Supplementary Note: Sequence changes in a computed minibinder for an SKP1-like protein

Target, SKP1-like protein from fabids: MSSAKKITLKSSDGEAFEVDEAVALESQTIKHMIEDDCADSGIPLPNVTSKILAKVIEYCKKHVEAANPEDKPSEDDLKAWDADFVKVDQATLFDLILVQHLHDIQFHCSTLLFSLCLFSSSVHII

Starting binder, a 94-residue minibinder: RSRRLRRLIRRIRRKIRRIRRRYERMKPHSFEGREKKRLVLFLNDIIEEFLASDKVTVREAEVALKIVDDLEDPDITVDEVVDLHNKVKKAALQ

Backbone model:
Amino acid sequence: MSSAKKITLKSSDGEAFEVDEAVALESQTIKHMIEDDCADSGIPLPNVTSKILAKVIEYCKKHVEAANPEDKPSEDDLKAWDADFVKVDQATLFDLILVQHLHDIQFHCSTLLFSLCLFSSSVHII
Amino acid sequence: RSRRLRRLIRRIRRKIRRIRRRYERMKPHSFEGREKKRLVLFLNDIIEEFLASDKVTVREAEVALKIVDDLEDPDITVDEVVDLHNKVKKAALQ
């Protein structure tokens, strides 16, 4: 296992995504699979379509980049980015929430609050 | 609120509490077990919030009961819980 190695993630609809290992480690489920040497032929992610996986990778890349110690003012920018990231349709939001719980990706508190607020509004329409 | 609706909601809430107690105390060792626990507890919480609405109908409560009955099965698979999540998603979107 090499920290410089690319990790291949395979969506449920059959697309492969190559990401830096640091990006993949944002998921505790994927981290565990890497630690168990289960990444050699790509890591299949059940119940995550390519559209949704692309969005998850975008989030994880942003947060890996933001962890560089040189950019303290980026904390406010990162919060604004996260708020913008969840400005998606409700179907995409439900799919992102599913991925969060299936693959143990910790979205920030503001993302979770948006999800709960939007869900509560949608349920009342039914 | 009708008496039928109140009885349905109480029955569903009792099942929700049983599911929560079961899963909160579990410490699964497999990937699939941990995934199942996280998703079941989340979906259980979604349904509980849905039932707190003043606008819940008898038909909607009957659908919620069916979903909670499936969640209560200790042998439910992750794929089956995902299917239930998608049913809730469709109901929320129309």

SKP1 proteins link F-box proteins to the cullin scaffold of SCF ubiquitin ligases. What each sequence change does is inferred from how a structure prediction model rates the interface; structures and outcomes alike are computed, not measured, and whether any design binds in reality is unknown.

In the starting model, the binder meets the target mainly through its helices 2 and 4. The target surface is largely helical and nonpolar, with F94, I97, L98 and L102 at its centre. H32, Q90, A91 and H101 lie on helices too, while N47, D104 and I126 sit in loops. Two acidic target residues, D95 and D104, form salt bridges with binder K89 and R38. On binder helix 2, F31, E35, L39 and F42 also make contact; on helix 4, V82, H85, A92 and L93 do. E60, on helix 3, packs against target I126. Each candidate below is compared with the best design so far, called the baseline.

1. The first candidate is F31Y/E35W/R38Y, all on binder helix 2. In the baseline, F31 packs against target H32 and E35 against L102. R38 does more: its side chain hydrogen-bonds to the backbone of H101 and L102, packs on H101 and D104, and forms a salt bridge with D104. Against the target, the triple variant is predicted to perform worse than the baseline, which is retained. The model does not place the new side chains with confidence, so their contacts cannot be read. One plausible factor is that tyrosine lacks the positive charge R38 offers D104, though the three substitutions are not separated.

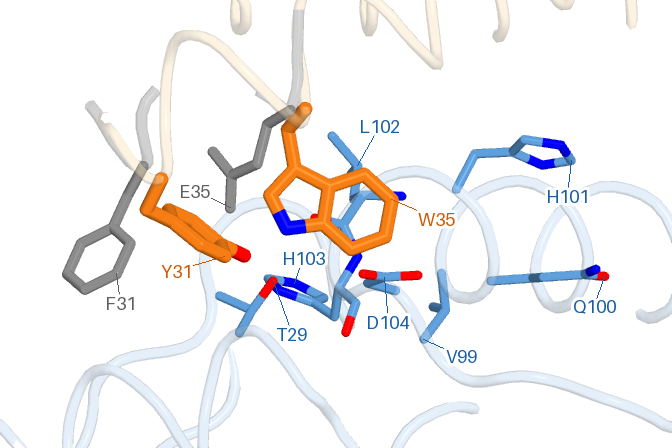
Close-up of E35W and F31Y, with the variant laid onto the earlier design's pose; old side chains are gray, new ones orange, and target residues, including T29, H101, L102 and D104, blue. Here and below, any dashes link polar atoms that lie close in one sampled model; the discussion ignores those that don't recur across predictions.

2. The next candidate is F31L/F50Y/D79Y. F31 packs on target H32; F50, on helix 2, has no lasting contact; D79, on helix 4, only grazes N47. The variant should, by prediction, bind the target as well as the baseline, and the baseline stays in place. L31 now packs on T29 instead of H32, Y50 reaches I126, and Y79 finds no stable partner. Elsewhere, binder V88 comes to rest on F94. Leucine and tyrosine both offer nonpolar surface, so contacts may simply be exchanged here at no net gain.

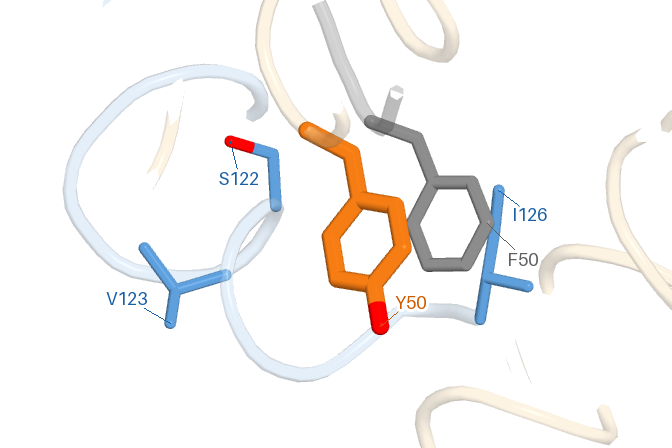
Close-up of F50Y, with target residues S122, V123 and I126.

3. Here the substitutions are F42L on helix 2 and V82W on helix 4. F42 packs on target I97 and H101, while V82 sits against N47, L98 and L102. Predicted binding affinity following F42L/V82W turns out lower, and the baseline is unchanged. The modelled placement is too uncertain to assign new contacts. Tryptophan is far larger than valine and may not fit among the three target residues V82 touches, but the pair does not show which substitution is responsible.

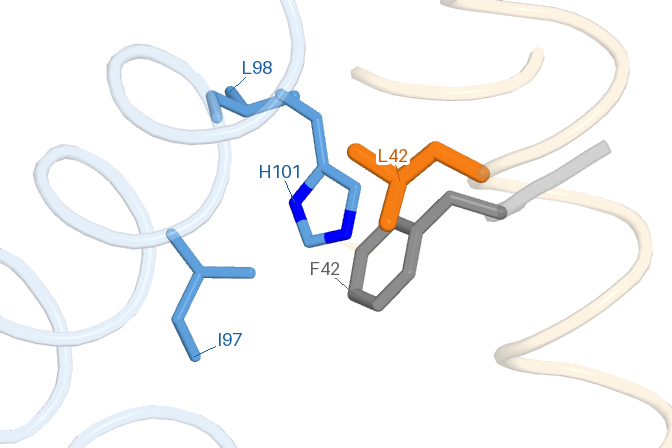
Close-up of F42L, with target residues I97, L98 and H101.

4. Candidate E35Q/R38E/A92E alters two helix 2 positions and one on helix 4. E35 packs on target L102; R38 holds the backbone of H101 and L102 and pairs with D104; A92 lies against F94. Against the target, this form is expected to perform worse than the baseline, which is kept. Again no reliable contacts emerge for the new residues. R38E reverses a charge, setting a negative side chain near the negative D104, and that repulsion is a likely contributor. The share owed to E35Q or A92E is unknown.

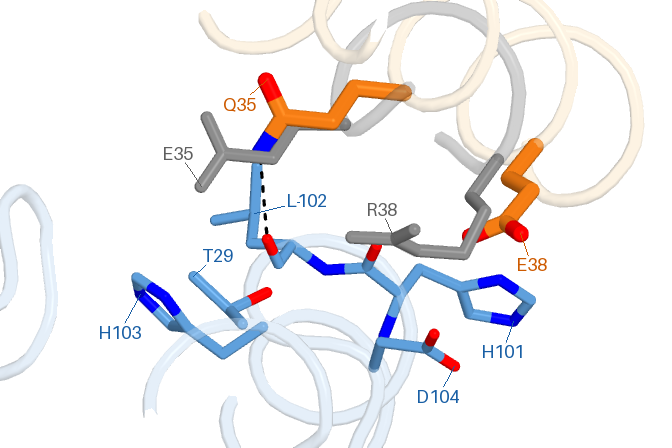
Close-up of R38E and E35Q, with target residues T29, H101, L102, H103 and D104.

5. Candidate R34F/L39K/A91V follows. R34, on helix 2, has no settled contact; L39, on the same helix, packs on target L98; A91, on helix 4, just brushes I126. The model expects the variant to bind the target less tightly than the baseline, so it is not carried forward. The new side chains have no trustworthy positions. L39K puts a charged group where a nonpolar one faced a leucine, which is probably unfavourable, although the other two substitutions may also matter.

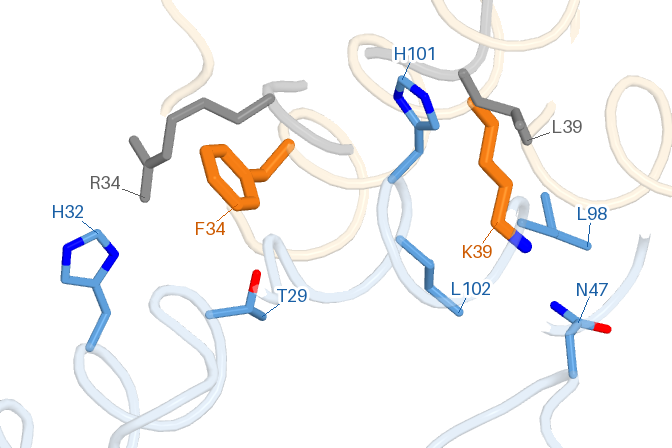
Close-up of L39K and R34F, with target residues T29, H32, N47, L98, H101 and L102.

6. This candidate combines F31Y and I46A on helix 2 with V82P on helix 4. F31 packs on target H32, I46 has no steady partner, and V82 packs on N47, L98 and L102. Computed binding affinity following F31Y/I46A/V82P turns out lower, and the baseline stands. Contacts in the variant cannot be assigned with confidence. Proline is poorly tolerated within helices, so V82P may disturb helix 4 itself, but no single substitution can be held responsible.

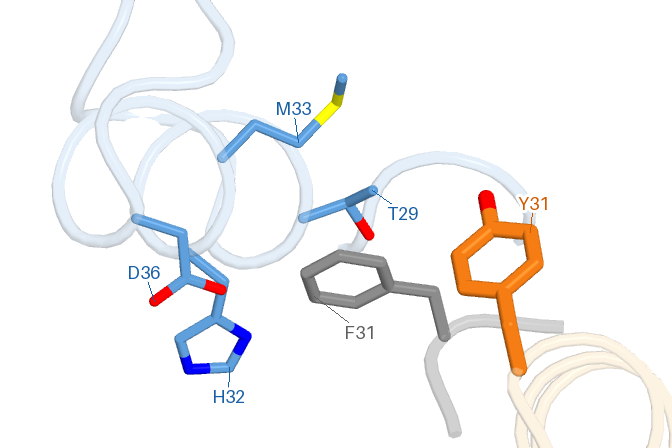
Close-up of F31Y, with target residues T29, H32, M33 and D36.

7. A single substitution, H85Y, is made on helix 4. The H85 side chain hydrogen-bonds to the backbone of target F94 and packs on F94 and L98. Against the target, the H85Y form is predicted to perform better than the baseline, and it becomes the new baseline. Y85 keeps the same hydrogen bond and the same two packing partners, so the list of contacts does not itself explain the gain. Tyrosine's larger aromatic ring may cover more of this nonpolar surface while still offering a polar group. As nothing else is changed, the predicted improvement belongs to this position.

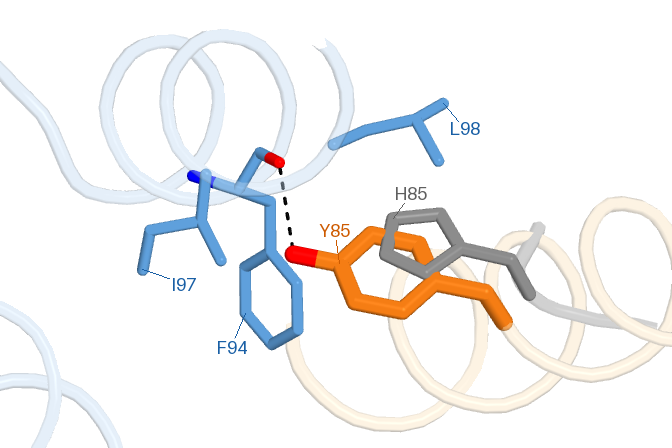
Close-up of H85Y, with target residues F94, I97 and L98.

8. Candidate F31L/E35Q returns to helix 2. In the current baseline, F31 packs on target T29 and H32, and E35 on L102. The variant should, by prediction, bind the target more tightly than the baseline, and it is carried forward. L31 keeps T29 but gives up H32. Q35 still packs on L102 and adds a side-chain hydrogen bond to that residue's backbone. Glutamine is neutral and polar, which may suit this spot better than a charged glutamate; how much L31 contributes is not resolved.

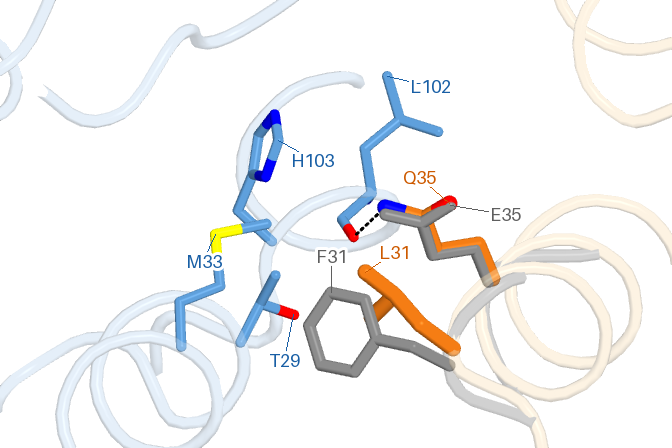
Close-up of F31L and E35Q, with the old binder laid onto the new pose and target residues T29, M33, L102 and H103.

9. The substitutions are L39K on helix 2, E60Y on helix 3 and L93I on helix 4. L39 packs on target L98, E60 only skims I126, and L93 packs on Q90 and A91. Modelled binding affinity following L39K/E60Y/L93I turns out much lower, and the baseline is retained. The model gives no dependable placement for the new residues. A lysine facing L98 again exchanges a nonpolar side chain for a charged one, a probable but unisolated cause.

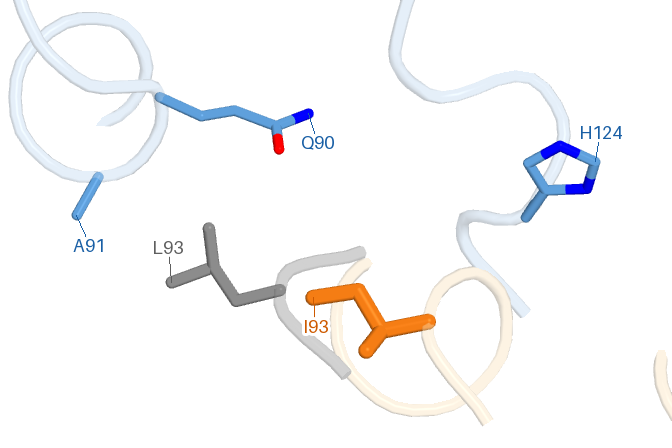
Close-up of L93I, with the variant laid onto the earlier design's pose and target residues Q90, A91 and H124.

10. Candidate R34K/E60F/K89S is next. R34 and E60 make only marginal contact, with target H32 and I126 respectively. K89, on helix 4, packs on A91 and F94 and forms a salt bridge with D95. Against the target, the variant is predicted to perform worse than the baseline, which stays. S89 keeps F94 but loses A91 and the salt bridge; K34 and F60 find no stable contact. D79 gains a hydrogen bond to N47 and L93 gains F94, while A92 lets go of F94. Serine is short and uncharged, so the lost pairing with D95 is a reasonable suspect.

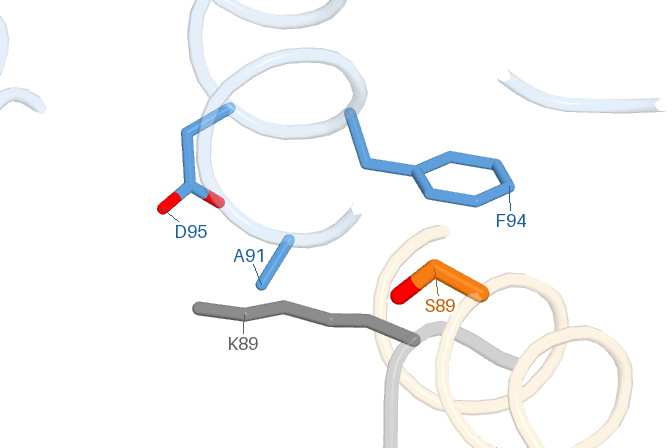
Close-up of K89S, with target residues A91, F94 and D95.

11. V78F is a lone substitution on helix 4, where V78 barely reaches target L102. The V78F variant should, by prediction, bind the target far less tightly than the baseline, and it is set aside. F78 itself packs more firmly on L102, yet binder R38 loses its salt bridge with D104 and V82 its packing on L98. The bulkier ring probably disturbs its neighbours, costing more than its own contact returns.

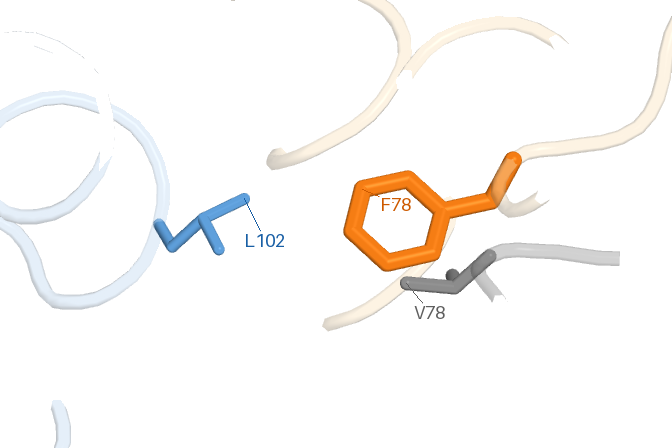
Close-up of V78F, with target residue L102.

12. Three helix 4 positions change in Y85I/A92M/L93H. Y85 hydrogen-bonds to the backbone of target F94 and packs on F94 and L98; A92 packs on F94; L93 packs on Q90 and A91. Predicted binding affinity following the three substitutions turns out much lower, leaving the baseline as it was. All three new residues keep their packing partners, but I85 has no polar group with which to keep the hydrogen bond, a likely part of the loss. Elsewhere, L39 shifts from L98 to H101 and L102, I46 gains F94, and V82 loses L98.

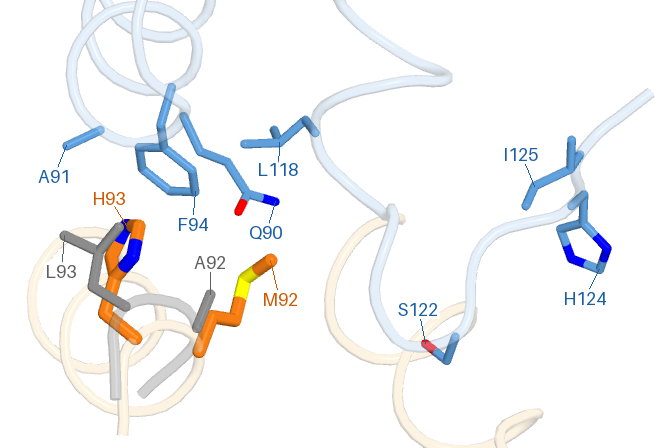
Close-up of A92M and L93H, with target residues that include Q90, A91, F94 and I125.

13. Candidate L39V/F42L/E49A trims three helix 2 side chains. L39 packs on target L98, F42 on I97 and H101, and E49 on F119. Against the target, this form is predicted to perform better than the baseline, and it replaces it. V39 now packs on H101 and L102, L42 keeps both partners of F42, and A49 still rests on F119. D79 also gains a hydrogen bond to N47. E49A removes a charge beside an aromatic ring, which may help, but the credit cannot be divided among the three.

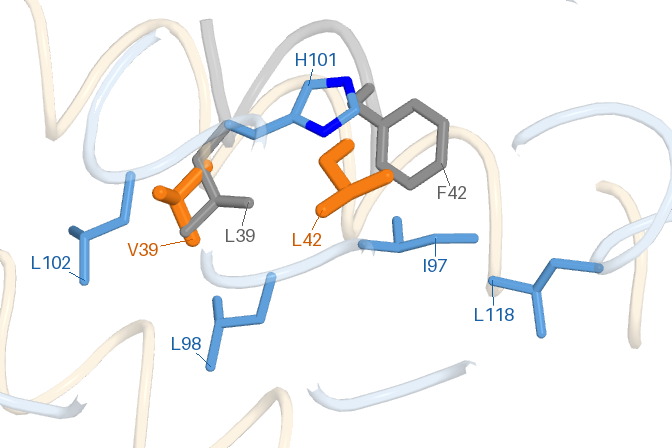
Close-up of F42L and L39V, with target residues I97, L98, H101, L102 and L118.

14. D45N is a single substitution on helix 2, where D45 packs on target F119. The D45N variant should, by prediction, bind the target about as well as the baseline, which is kept. N45 has no steady contact with the target. The two side chains are similar in size, and neither the negative charge nor the contact with F119 appears to count for much here.

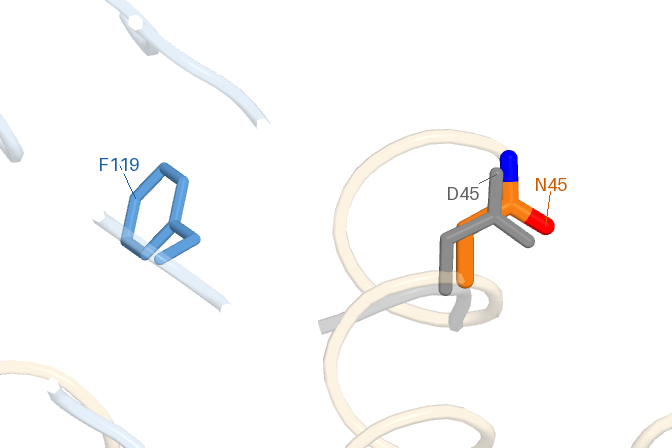
Close-up of D45N, with target residue F119.

15. Candidate Q35E/R38Q/F50M changes helix 2 again. Q35 packs on target L102 and hydrogen-bonds to its backbone. R38 now hydrogen-bonds to T29 as well as to the backbone of H101 and L102, packs on H101 and D104, and pairs with D104. F50 packs on I126. Computed binding affinity following the triple change turns out lower, and the baseline remains. E35 keeps L102 but not the hydrogen bond; Q38 keeps only H101, through packing and its backbone; M50 moves to I125. Glutamine has no charge to pair with D104, a probable contributor among several losses.

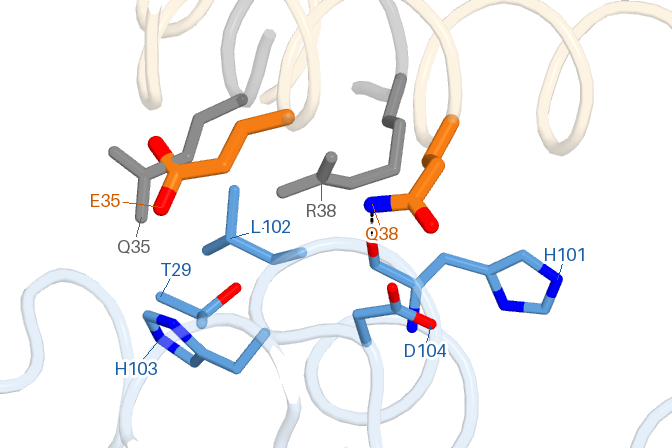
Close-up of R38Q and Q35E, with target residues T29, H101, L102, H103 and D104.

16. R38K on helix 2 is joined by L93F on helix 4. R38 makes the same contacts as in the previous comparison, and L93 packs on target Q90 and A91. Against the target, the R38K/L93F form is expected to perform worse than the baseline, which is retained. K38 keeps the salt bridge with D104 and packing on H101 but loses every hydrogen bond R38 made. F93 adds F94 to its partners, V88 gains F94, and A92 loses it. Lysine has fewer hydrogen-bonding groups than arginine, so charge alone may not be enough at position 38.

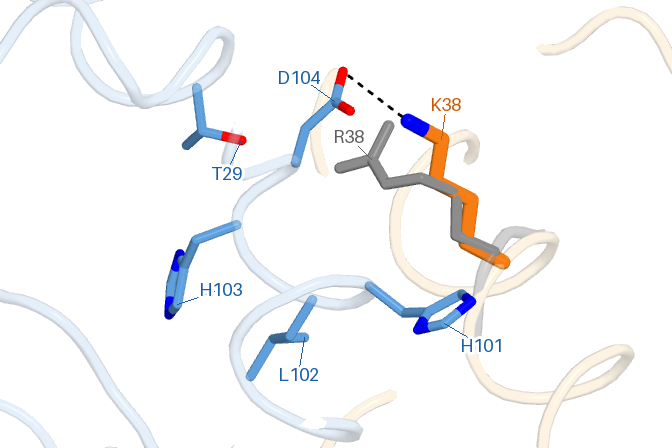
Close-up of R38K, with target residues T29, H101, L102, H103 and D104.

17. Candidate L42N/V82I pairs a helix 2 change with one on helix 4. L42 packs on target I97 and H101, V82 on N47 and L98. The variant should, by prediction, bind the target as well as the baseline, and the baseline is kept. N42 holds H101 but drops I97, while I82 keeps both partners and adds L102. D79 loses its hydrogen bond to N47. The extra nonpolar surface of isoleucine may offset what the polar asparagine gives up, though this pair cannot prove it.

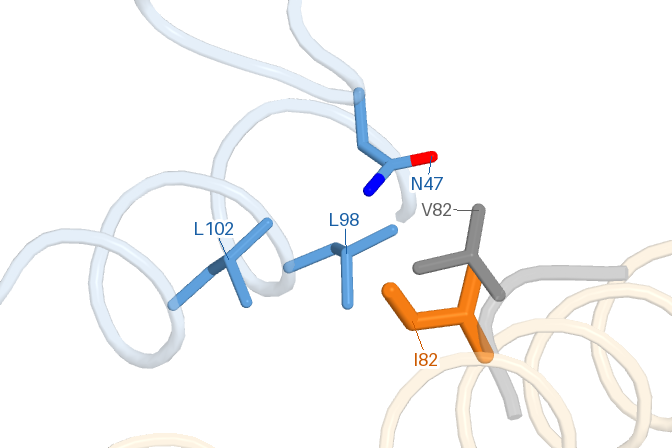
Close-up of V82I, with target residues N47, L98 and L102.

18. The substitutions R38H/V39N/I46L all fall on helix 2. R38 has the hydrogen bonds, packing and salt bridge already described; V39 packs on target H101 and L102; I46 packs on F119. Modelled binding affinity following this triple change turns out much lower, and the baseline stands. H38 keeps the backbone of H101 and packing on H101 and D104, but loses T29, the backbone of L102 and the salt bridge. N39 retains both partners, L46 moves to F114, and D79 loses N47. Histidine is smaller than arginine and often uncharged, which fits the losses at position 38, but the shares of the other two are unknown.

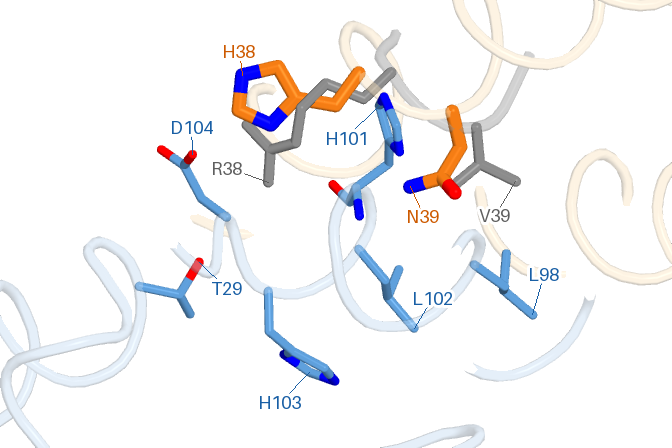
Close-up of R38H and V39N, with target residues T29, L98, H101, L102, H103 and D104.

19. Candidate R34E/I46V/A92L touches helices 2 and 4. R34 barely meets target H32, I46 packs on F119, and A92 on F94. Against the target, the variant is predicted to perform on a par with the baseline, which is not replaced. E34 has no stable contact, V46 keeps F119, L92 keeps F94, and L93 gains F94. Valine and leucine preserve the nonpolar character of their positions, which may be why little changes.

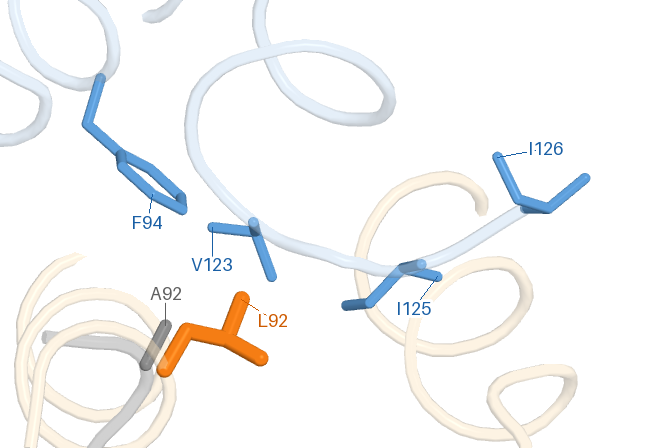
Close-up of A92L, with target residues F94, V123, I125 and I126.

The best design overall is therefore the L39V/F42L/E49A form, which also carries F31L, E35Q and H85Y. It is predicted to bind far more tightly than the starting design, with a confidently modelled interface.

Final binder: RSRRLRRLIRRIRRKIRRIRRRYERMKPHSLEGRQKKRVVLLLNDIIEAFLASDKVTVREAEVALKIVDDLEDPDITVDEVVDLYNKVKKAALQ

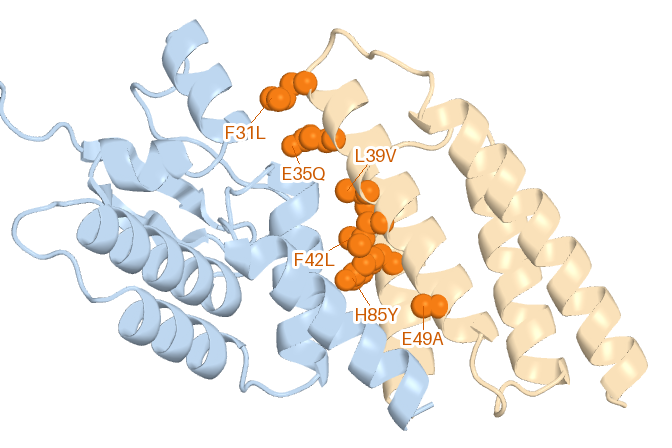
The whole final complex, with the target pale blue, the binder pale orange, and the side chains that differ from the starting design shown as orange spheres.

What this target wants from a binder, as far as the predictions go, is a nonpolar face on two helices, held by a few well-placed polar groups. On helix 2, they favor arginine at position 38, which reaches T29, the backbone of H101 and L102, and D104. Tyrosine, glutamate, glutamine, lysine and histidine there all appear in weaker candidates, though never alone. Position 35 seems to suit a neutral glutamine that can bond to the backbone of L102, and position 31 accepts leucine against T29. Position 39 favors a compact nonpolar residue such as valine; candidates with lysine or asparagine there all fare worse. Leucine serves at 42 and alanine at 49, but their separate contributions are unresolved. Position 45 tolerates loss of its charge.

On helix 4, the clearest single lesson is tyrosine at 85, which pairs an aromatic ring on F94 and L98 with a hydrogen bond to the backbone of F94. Lysine at 89 matches the acidic D95. Position 82 accepts valine or isoleucine beside N47 and L98, whereas candidates with tryptophan or proline there weaken. Position 92 takes alanine or leucine against F94, and leucine at 93 has not been bettered by isoleucine, histidine or phenylalanine. Position 78 should stay small, since phenylalanine alone is predicted to be very costly.

The predictions thus advise against giving up the charge pairings with D95 and D104, placing charge against L98, or adding bulk where helix 4 is already close to the target. Most of these lessons come from combined substitutions; only those at 45, 78 and 85 rest on single changes.